Side-chain substitutions in a nanobody designed against ChaB

The target was the cation transport regulator ChaB, or possibly one domain of it. The site combined a short strand, the neighboring loops and several helical surfaces.

Target sequence: MNVPYQIPGRAPDEDRSQNVSSYWRERFTEEPYYTEGDRYEDYESAYLVGHEARIRENARAYDQVEAELHRDWEAKRGTDGLSWSKARHAVKRAWENAADFVSGDSKPKP

Starting nanobody: EVQLVESGGGLVQPGGSLRLSCAASGRTDSTPWMGWYRQAPGKGRELVAGIRVSDGSTGYADSVKGRFTISRDNAKNTLYLQMNSLRPEDTAVYYCAFLTLPKVGGDYNLSLYWGQGTLVTVSS

The predicted pose of the binder on its target:
Amino acid sequence: MNVPYQIPGRAPDEDRSQNVSSYWRERFTEEPYYTEGDRYEDYESAYLVGHEARIRENARAYDQVEAELHRDWEAKRGTDGLSWSKARHAVKRAWENAADFVSGDSKPKP
Amino acid sequence: EVQLVESGGGLVQPGGSLRLSCAASGRTDSTPWMGWYRQAPGKGRELVAGIRVSDGSTGYADSVKGRFTISRDNAKNTLYLQMNSLRPEDTAVYYCAFLTLPKVGGDYNLSLYWGQGTLVTVSS
Repeated sequence: MNVPYQIPGRAPDEDRSQNVSSYWRERFTEEPYYTEGDRYEDYESAYLVGHEARIRENARAYDQVEAELHRDWEAKRGTDGLSWSKARHAVKRAWENAADFVSGDSKPKP
Repeated sequence: EVQLVESGGGLVQPGGSLRLSCAASGRTDSTPWMGWYRQAPGKGRELVAGIRVSDGSTGYADSVKGRFTISRDNAKNTLYLQMNSLRPEDTAVYYCAFLTLPKVGGDYNLSLYWGQGTLVTVSS
């Protein structure tokens, strides 16, 4: 969200929304970490983690928070979730994609 | 949709205290995270404090650690920021933010809601 004292030319209190599921369902097969046969449902929680984390992290770089995300992932994934070695690429990609969501209402090409 | 209203800002002397409140209304049933940001004149917005709803864990910017405390009252749907030992560099507009993640029609929708802000001025 952009405010008058933060980013010139943006509304100070503009709310934002993104359908994270539909965005990644349409795009996950184009990602470099995708392996033929992978299902979107296996990646969905990783994309949610990445988007959520980026939005609540305004100043820290991904490398500064990755260990926290790793611990959170292992605590939540259960027996059916992807290992971190698989999930971390999707988390990072979603983190990078979410930067436009925080900084502005952009309709970027993924 | 969520509406957020901040209150509690004002003019205070260095060393003083203020308590900010953020009253939320609307659909807040899936809100994994809440936080306070601030923006000083001519500077970018920075995260000041956040709370994760699932386990109540909190985080603070280094510049406010030990002086500010974030808390919530789930029954009243209200987020608080207790600010102690205030300094001139804490002068800013303070915004609360709620991050929601409802599942709608099988899809997760991520939304970030902001209040209009409340001004805190720390000056002798």

No affinity was measured and no structure solved: every structure and outcome here is a prediction. Numbering is sequential along each chain and follows no antibody scheme.

The nanobody's CDR3 loop paired its backbone with the target between Arg16 and Ser21, and laid side chains against the target helix bearing Leu48, His51, Glu52 and Ile55. Each candidate was made from, and compared with, the best design so far, called the template. Substituted residues always belong to the nanobody, and the partners named for them belong to the target.

The first candidate had serine in place of Tyr108, a CDR3 residue that made backbone hydrogen bonds with Val20 and Ser21 and rested against Glu44 and Leu48. In this binder, the substitution greatly reduced predicted binding, and no reliable complex emerged. Serine was probably too small to cover the surface beneath the ring.

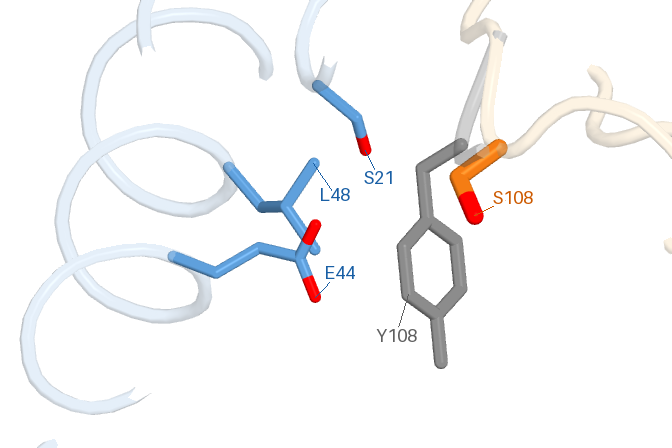
Serine in place of Tyr108, laid onto the template's pose near target Ser21, Glu44 and Leu48, with the old side chain gray, the new one orange and target residues blue. Throughout, dashed lines are the polar contacts of just the one model drawn; the discussion ignores those that don't recur across predictions.

Next came histidine in place of Asp107, which hydrogen-bonded to Asn19, touched Ser21 and formed a salt bridge with Arg25. In this variant, predicted recognition of the target was poorer, and its placement was uncertain. Histidine lacks the negative charge that presumably suited the arginine.

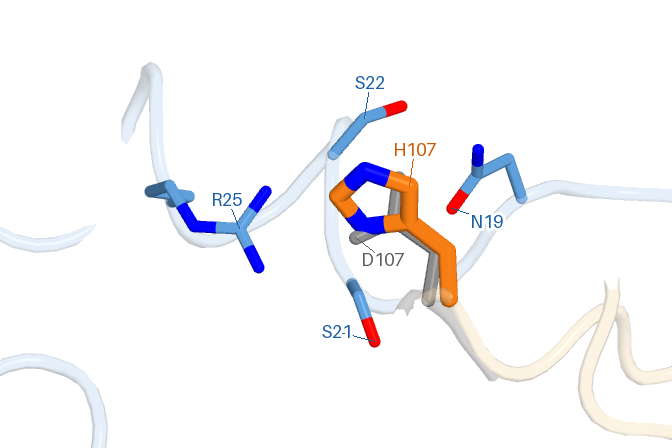
Histidine in place of Asp107, laid onto the template's pose near target Asn19, Ser21, Ser22 and Arg25.

Another candidate had glutamate in place of Leu99, which lay against Glu52 and Ile55 at the base of CDR3. With glutamate, predicted binding weakened sharply, leaving no dependable model of the complex. A carboxylate would probably be ill suited to a nonpolar contact beside another acid.

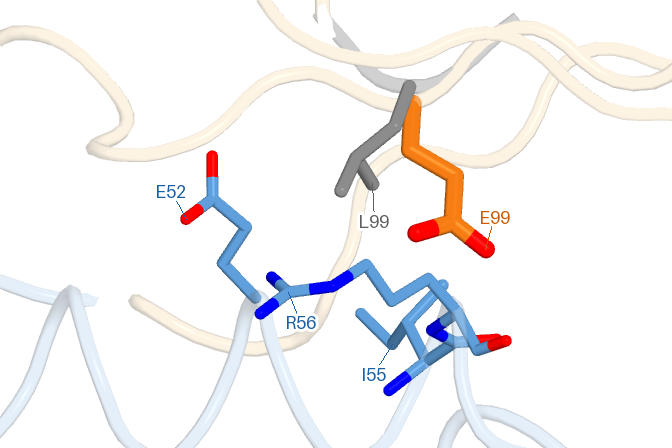
Glutamate in place of Leu99, laid onto the template's pose near target Glu52, Ile55 and Arg56.

Histidine was then put in place of Leu110, which paired its backbone with Gln18 and nestled against Val20, His51 and Ile55. The substitution appeared highly unfavorable to predicted binding, and the binding geometry could not be established. A rigid, polar ring probably fitted this largely hydrophobic spot less well than leucine.

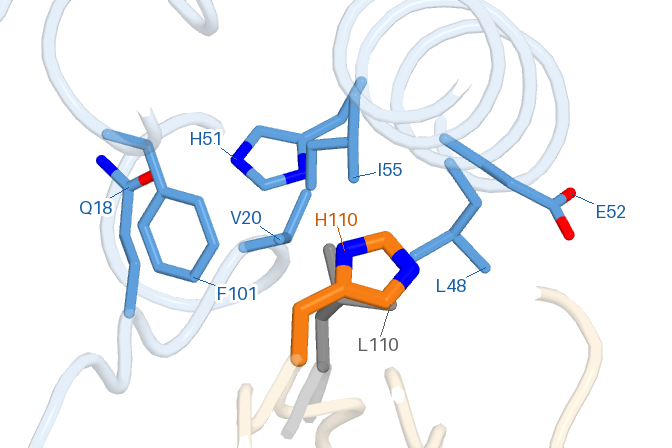
Histidine in place of Leu110, amid target residues including Val20, His51 and Ile55.

The same two positions were also changed together, with glutamine in place of Asp107, the partner of Arg25, and tyrosine in place of Leu110, beside His51 and Ile55. The computed effect on binding, judged against the template, was a reduction, again without a trustworthy pose. Either the lost charge or the added bulk could have been responsible.

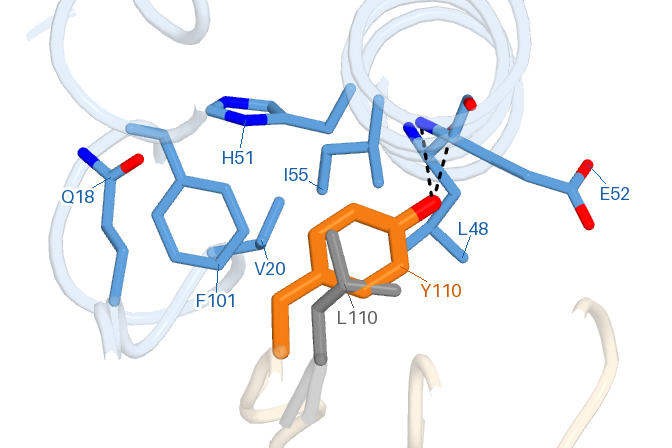
Tyrosine in place of Leu110, amid target residues including Gln18, Val20, His51 and Ile55.

The next candidate had threonine in place of Pro32, which touched Glu52 from CDR1, and alanine in place of Ser111, which hydrogen-bonded to Ser17. In this binder, the pair greatly boosted predicted binding, and it became the template. Thr32 hydrogen-bonded to Glu52, while Ala111 merely touched Ser17; the nanobody's Arg45 lost its backbone bond to target Asn58. Giving the glutamate a donor, which proline cannot supply, was a plausible benefit, although neither substitution was tested alone.

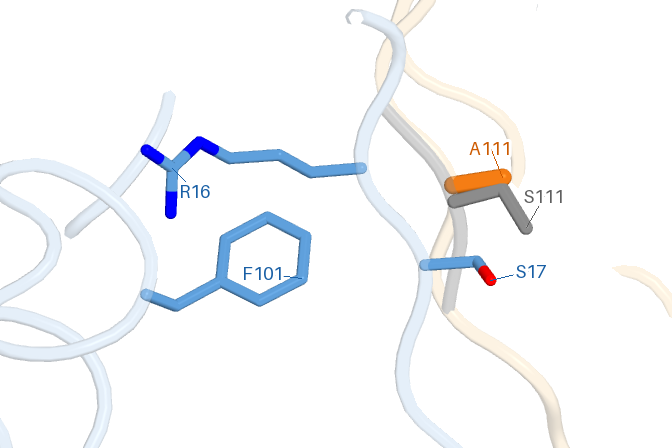
Alanine in place of Ser111, near target Arg16, Ser17 and Phe101.

Tyrosine in place of Asn109, which touched Asn19, was combined with asparagine in place of Ala111, which touched Ser17. In this variant, predicted recognition was better, and both substitutions were carried forward. Tyr109 both rested on Asn19 and hydrogen-bonded to it, and Asn111 restored a hydrogen bond to Ser17. Either or both may have helped by engaging the strand's polar side chains.

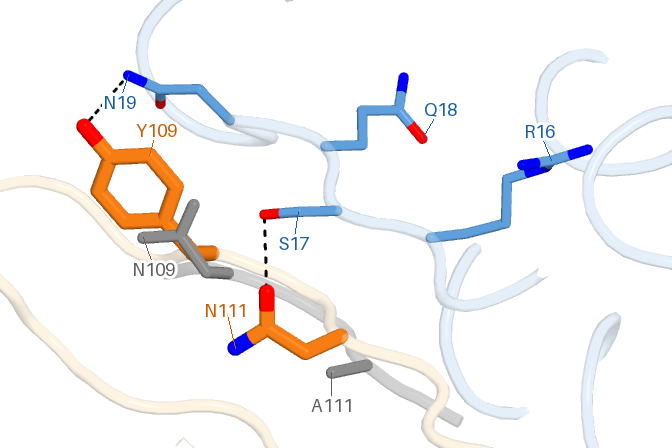
Tyrosine in place of Asn109 and asparagine in place of Ala111, along target Arg16 to Asn19.

Arginine in place of Leu99, next to Glu52 and Ile55, was paired with valine in place of Leu101, which touched Leu48. With these substitutions, predicted binding weakened greatly, and no convincing complex formed. Although arginine might have complemented Glu52, it probably served Ile55 poorly, and the shorter valine may have fallen short of Leu48.

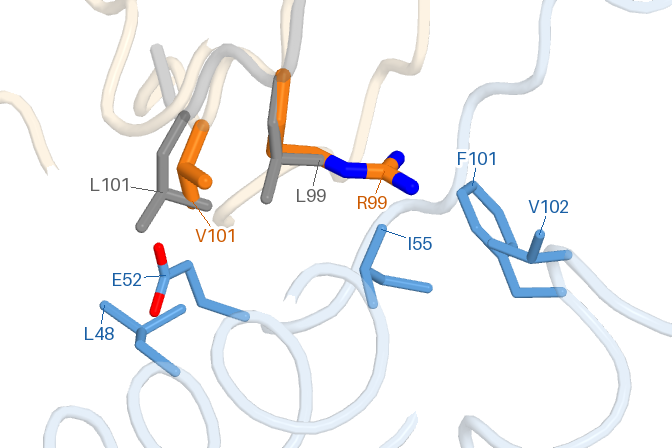
Arginine in place of Leu99 and valine in place of Leu101, laid onto the template's pose near target Leu48, Glu52 and Ile55.

A further candidate had leucine in place of Tyr108, over Glu44 and Leu48, and arginine in place of Tyr109, the partner of Asn19. The pair seemed strongly unfavorable to predicted binding. Leu108 kept its predecessor's partners, while Arg109 still touched Asn19 but hydrogen-bonded to Ser17 instead. Losing two broad rings may have loosened the fit, but their separate contributions were unresolved.

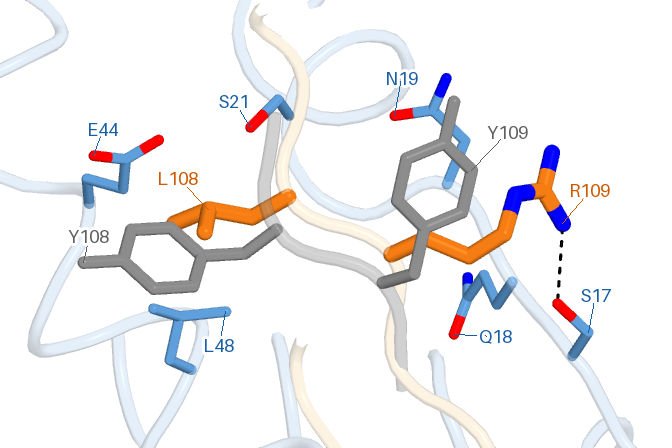
Leucine in place of Tyr108 and arginine in place of Tyr109, near target Ser17, Asn19, Glu44 and Leu48.

Tyrosine in place of Leu101, beside Leu48, was tried with lysine in place of Leu112, which paired its backbone with Arg16 and lay against Ile55 and Phe101. The modelled effect on binding was a large reduction. The nanobody shifted; Tyr101 hydrogen-bonded to the backbone of Leu48, and Lys112 bonded to the backbone of Ile55 and formed a salt bridge with Asp105, but left target Phe101. The new polar contacts apparently did not compensate for disturbed hydrophobic packing.

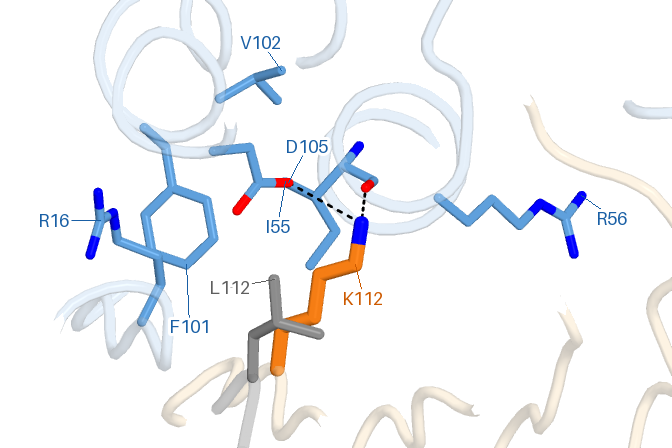
Lysine in place of Leu112, near target Arg16, Ile55, Phe101 and Asp105.

Glycine in place of Leu99 and arginine in place of Leu110 changed two residues that touched Ile55, along with Glu52 and His51 respectively. In this binder, they greatly reduced predicted binding, and the pose was unreliable. One removed a side chain and the other introduced a charge, so both probably deprived Ile55 of nonpolar cover.

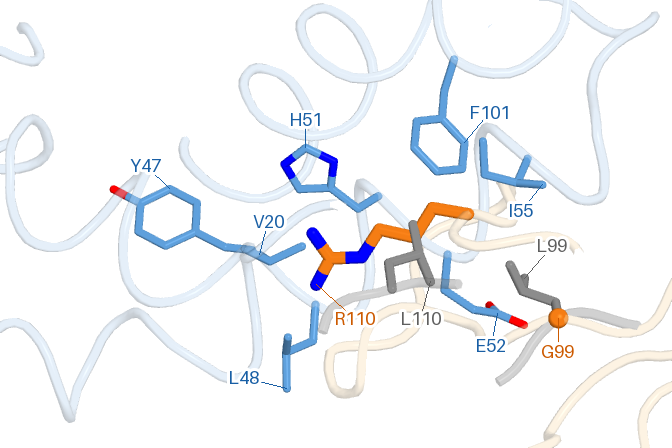
Glycine in place of Leu99 and arginine in place of Leu110, laid onto the template's pose near target His51, Glu52 and Ile55.

Next, alanine stood in place of Leu99, against Glu52 and Ile55, and tyrosine in place of Leu112, against Ile55 and Phe101. In this variant, predicted recognition was poorer. The nanobody moved, Ala99 only grazed Ile55, and Tyr112 kept its backbone pairing and Ile55 contact but lost target Phe101. Too little volume at one position and too much at the other may have spoiled the fit.

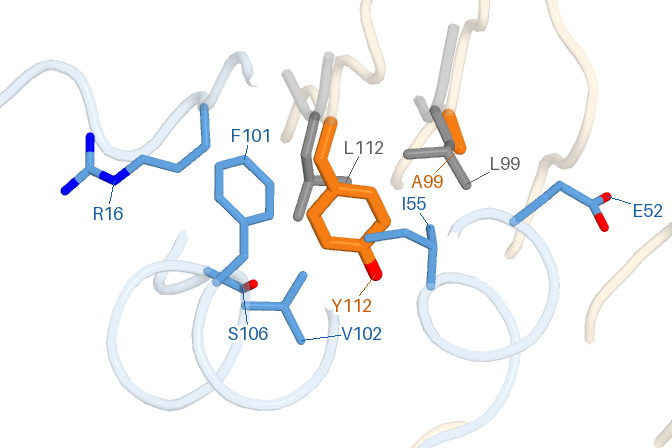
Alanine in place of Leu99 and tyrosine in place of Leu112, near target Glu52, Ile55 and Phe101.

Tyrosine in place of Thr32 and glutamine in place of Asn111 altered the hydrogen-bonding partners of Glu52 and Ser17, respectively. With these larger residues, predicted binding weakened sharply. The pose changed, and Gln111 retained its bond to Ser17, but Tyr32 only leaned on Glu52. This was consistent with a useful Thr32 hydrogen bond, without isolating its effect.

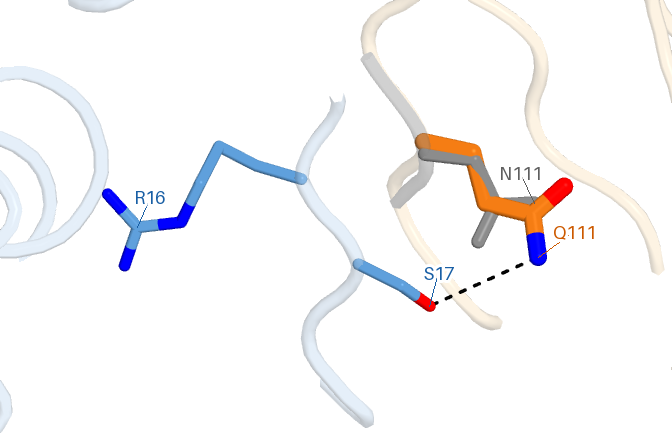
Glutamine in place of Asn111, beside target Arg16 and Ser17.

Histidine was tried alone in place of Tyr108, the ring over Glu44 and Leu48. It appeared highly unfavorable to predicted binding. His108 kept the same backbone bonds and partners, so these did not explain the loss, although the nanobody's Leu112 parted from target Ile55. As with serine and leucine, a smaller side chain may have covered the surface less fully.

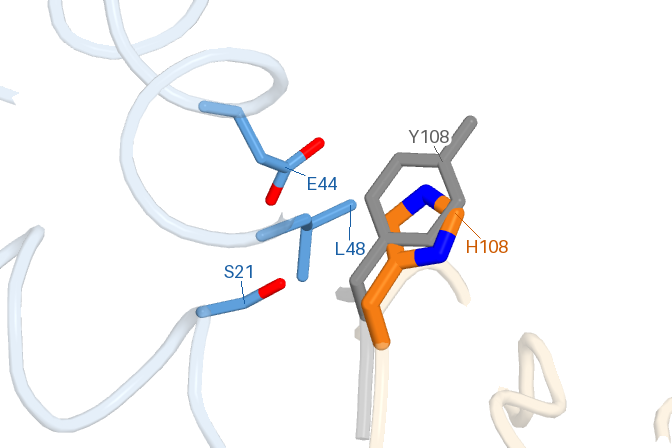
Histidine in place of Tyr108, near target Ser21, Glu44 and Leu48.

Another candidate had valine in place of Asp55, a CDR2 residue with no persistent target contact. The computed effect on binding was an improvement, and this design became the template. Val55 likewise made no persistent contact, but the nanobody shifted, its Thr32 settling against target Glu52 and its Tyr37 losing a hydrogen bond to the backbone of target Ile55. The contacts offered no clear explanation; removing a negative charge near an acidic surface was one possibility.

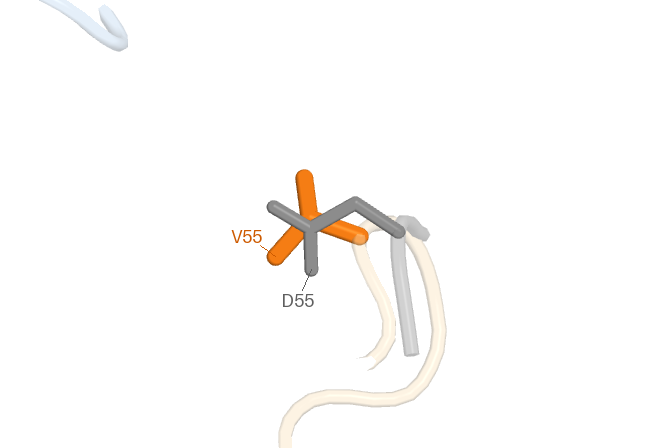
Valine in place of Asp55, with no target residue close enough to be drawn.

Isoleucine in place of Leu99, against Glu52 and Ile55, was combined with tyrosine in place of Asp107, the partner of Asn19 and Arg25. In this binder, the pair reduced predicted binding. In a shifted pose, Ile99 additionally reached Arg56, and Tyr107 spread over Asn19, Ser21, Ser22 and Arg25, but without the hydrogen bond or salt bridge. As with histidine and glutamine, the missing charge was a likely cause, though isoleucine may have contributed.

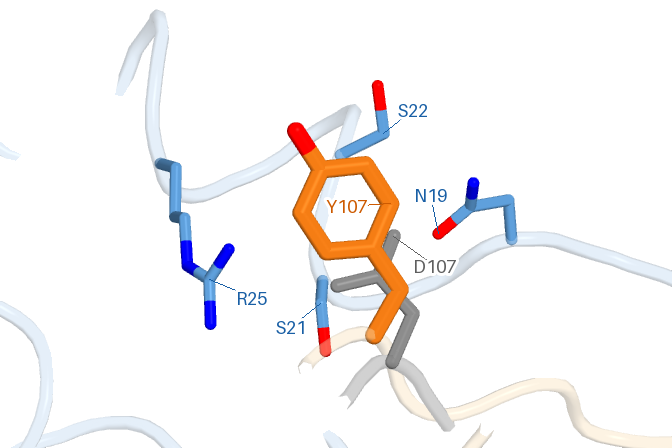
Tyrosine in place of Asp107, near target Asn19, Ser21, Ser22 and Arg25.

Aspartate was put in place of Tyr109, which rested on and hydrogen-bonded to Asn19. In this variant, predicted recognition was much poorer. Asp109 only brushed Ser17, Gln18 and Asn19. The short, charged side chain probably could not reproduce the ring's reach and contact area.

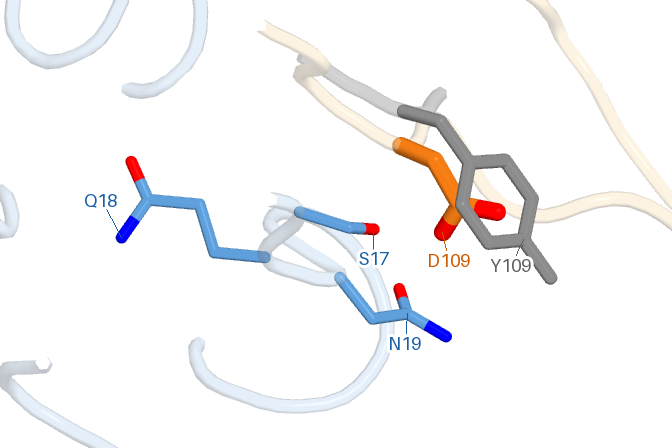
Aspartate in place of Tyr109, beside target Ser17, Gln18 and Asn19.

The best design overall thus carried Thr32, Val55, Tyr109 and Asn111. It was predicted to bind far better than the starting nanobody, and its interface was modelled with confidence.

Final nanobody: EVQLVESGGGLVQPGGSLRLSCAASGRTDSTTWMGWYRQAPGKGRELVAGIRVSVGSTGYADSVKGRFTISRDNAKNTLYLQMNSLRPEDTAVYYCAFLTLPKVGGDYYLNLYWGQGTLVTVSS

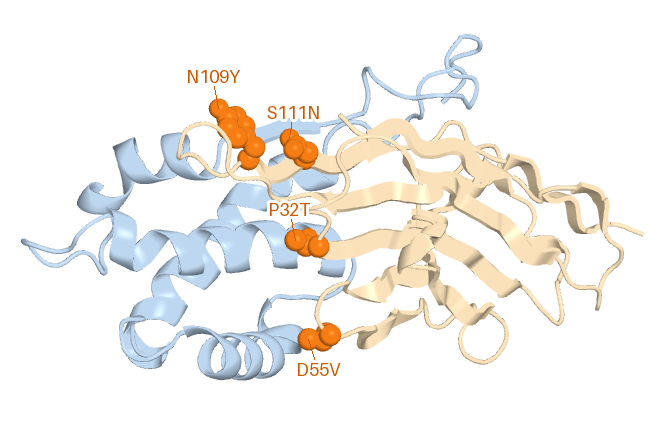
The final complex, with the target pale blue, the nanobody pale orange and the side chains that differ from the start as orange spheres.

The predictions favored a CDR3 that paired its backbone with the target's strand while covering the adjacent helix with nonpolar side chains. Leucine suited nanobody positions 99 and 110, around target His51, Glu52 and Ile55. Leucine at 101, against Leu48, and at 112, against Ile55 and Phe101, was also retained, although its replacements were tested only in pairs. Position 108 favored a full tyrosine ring over Glu44 and Leu48.

Around this core, the predictions favored matched polar partners: aspartate at 107 for target Arg25, tyrosine at 109 for Asn19 and, on the evidence of paired substitutions, asparagine at 111 for Ser17 and threonine at 32 for Glu52. Valine was preferred to aspartate at 55, for uncertain reasons. The changes to avoid, by these predictions, were charged, polar or very small residues among the leucines, smaller side chains at 108, aspartate at 109, and loss of the acid at 107.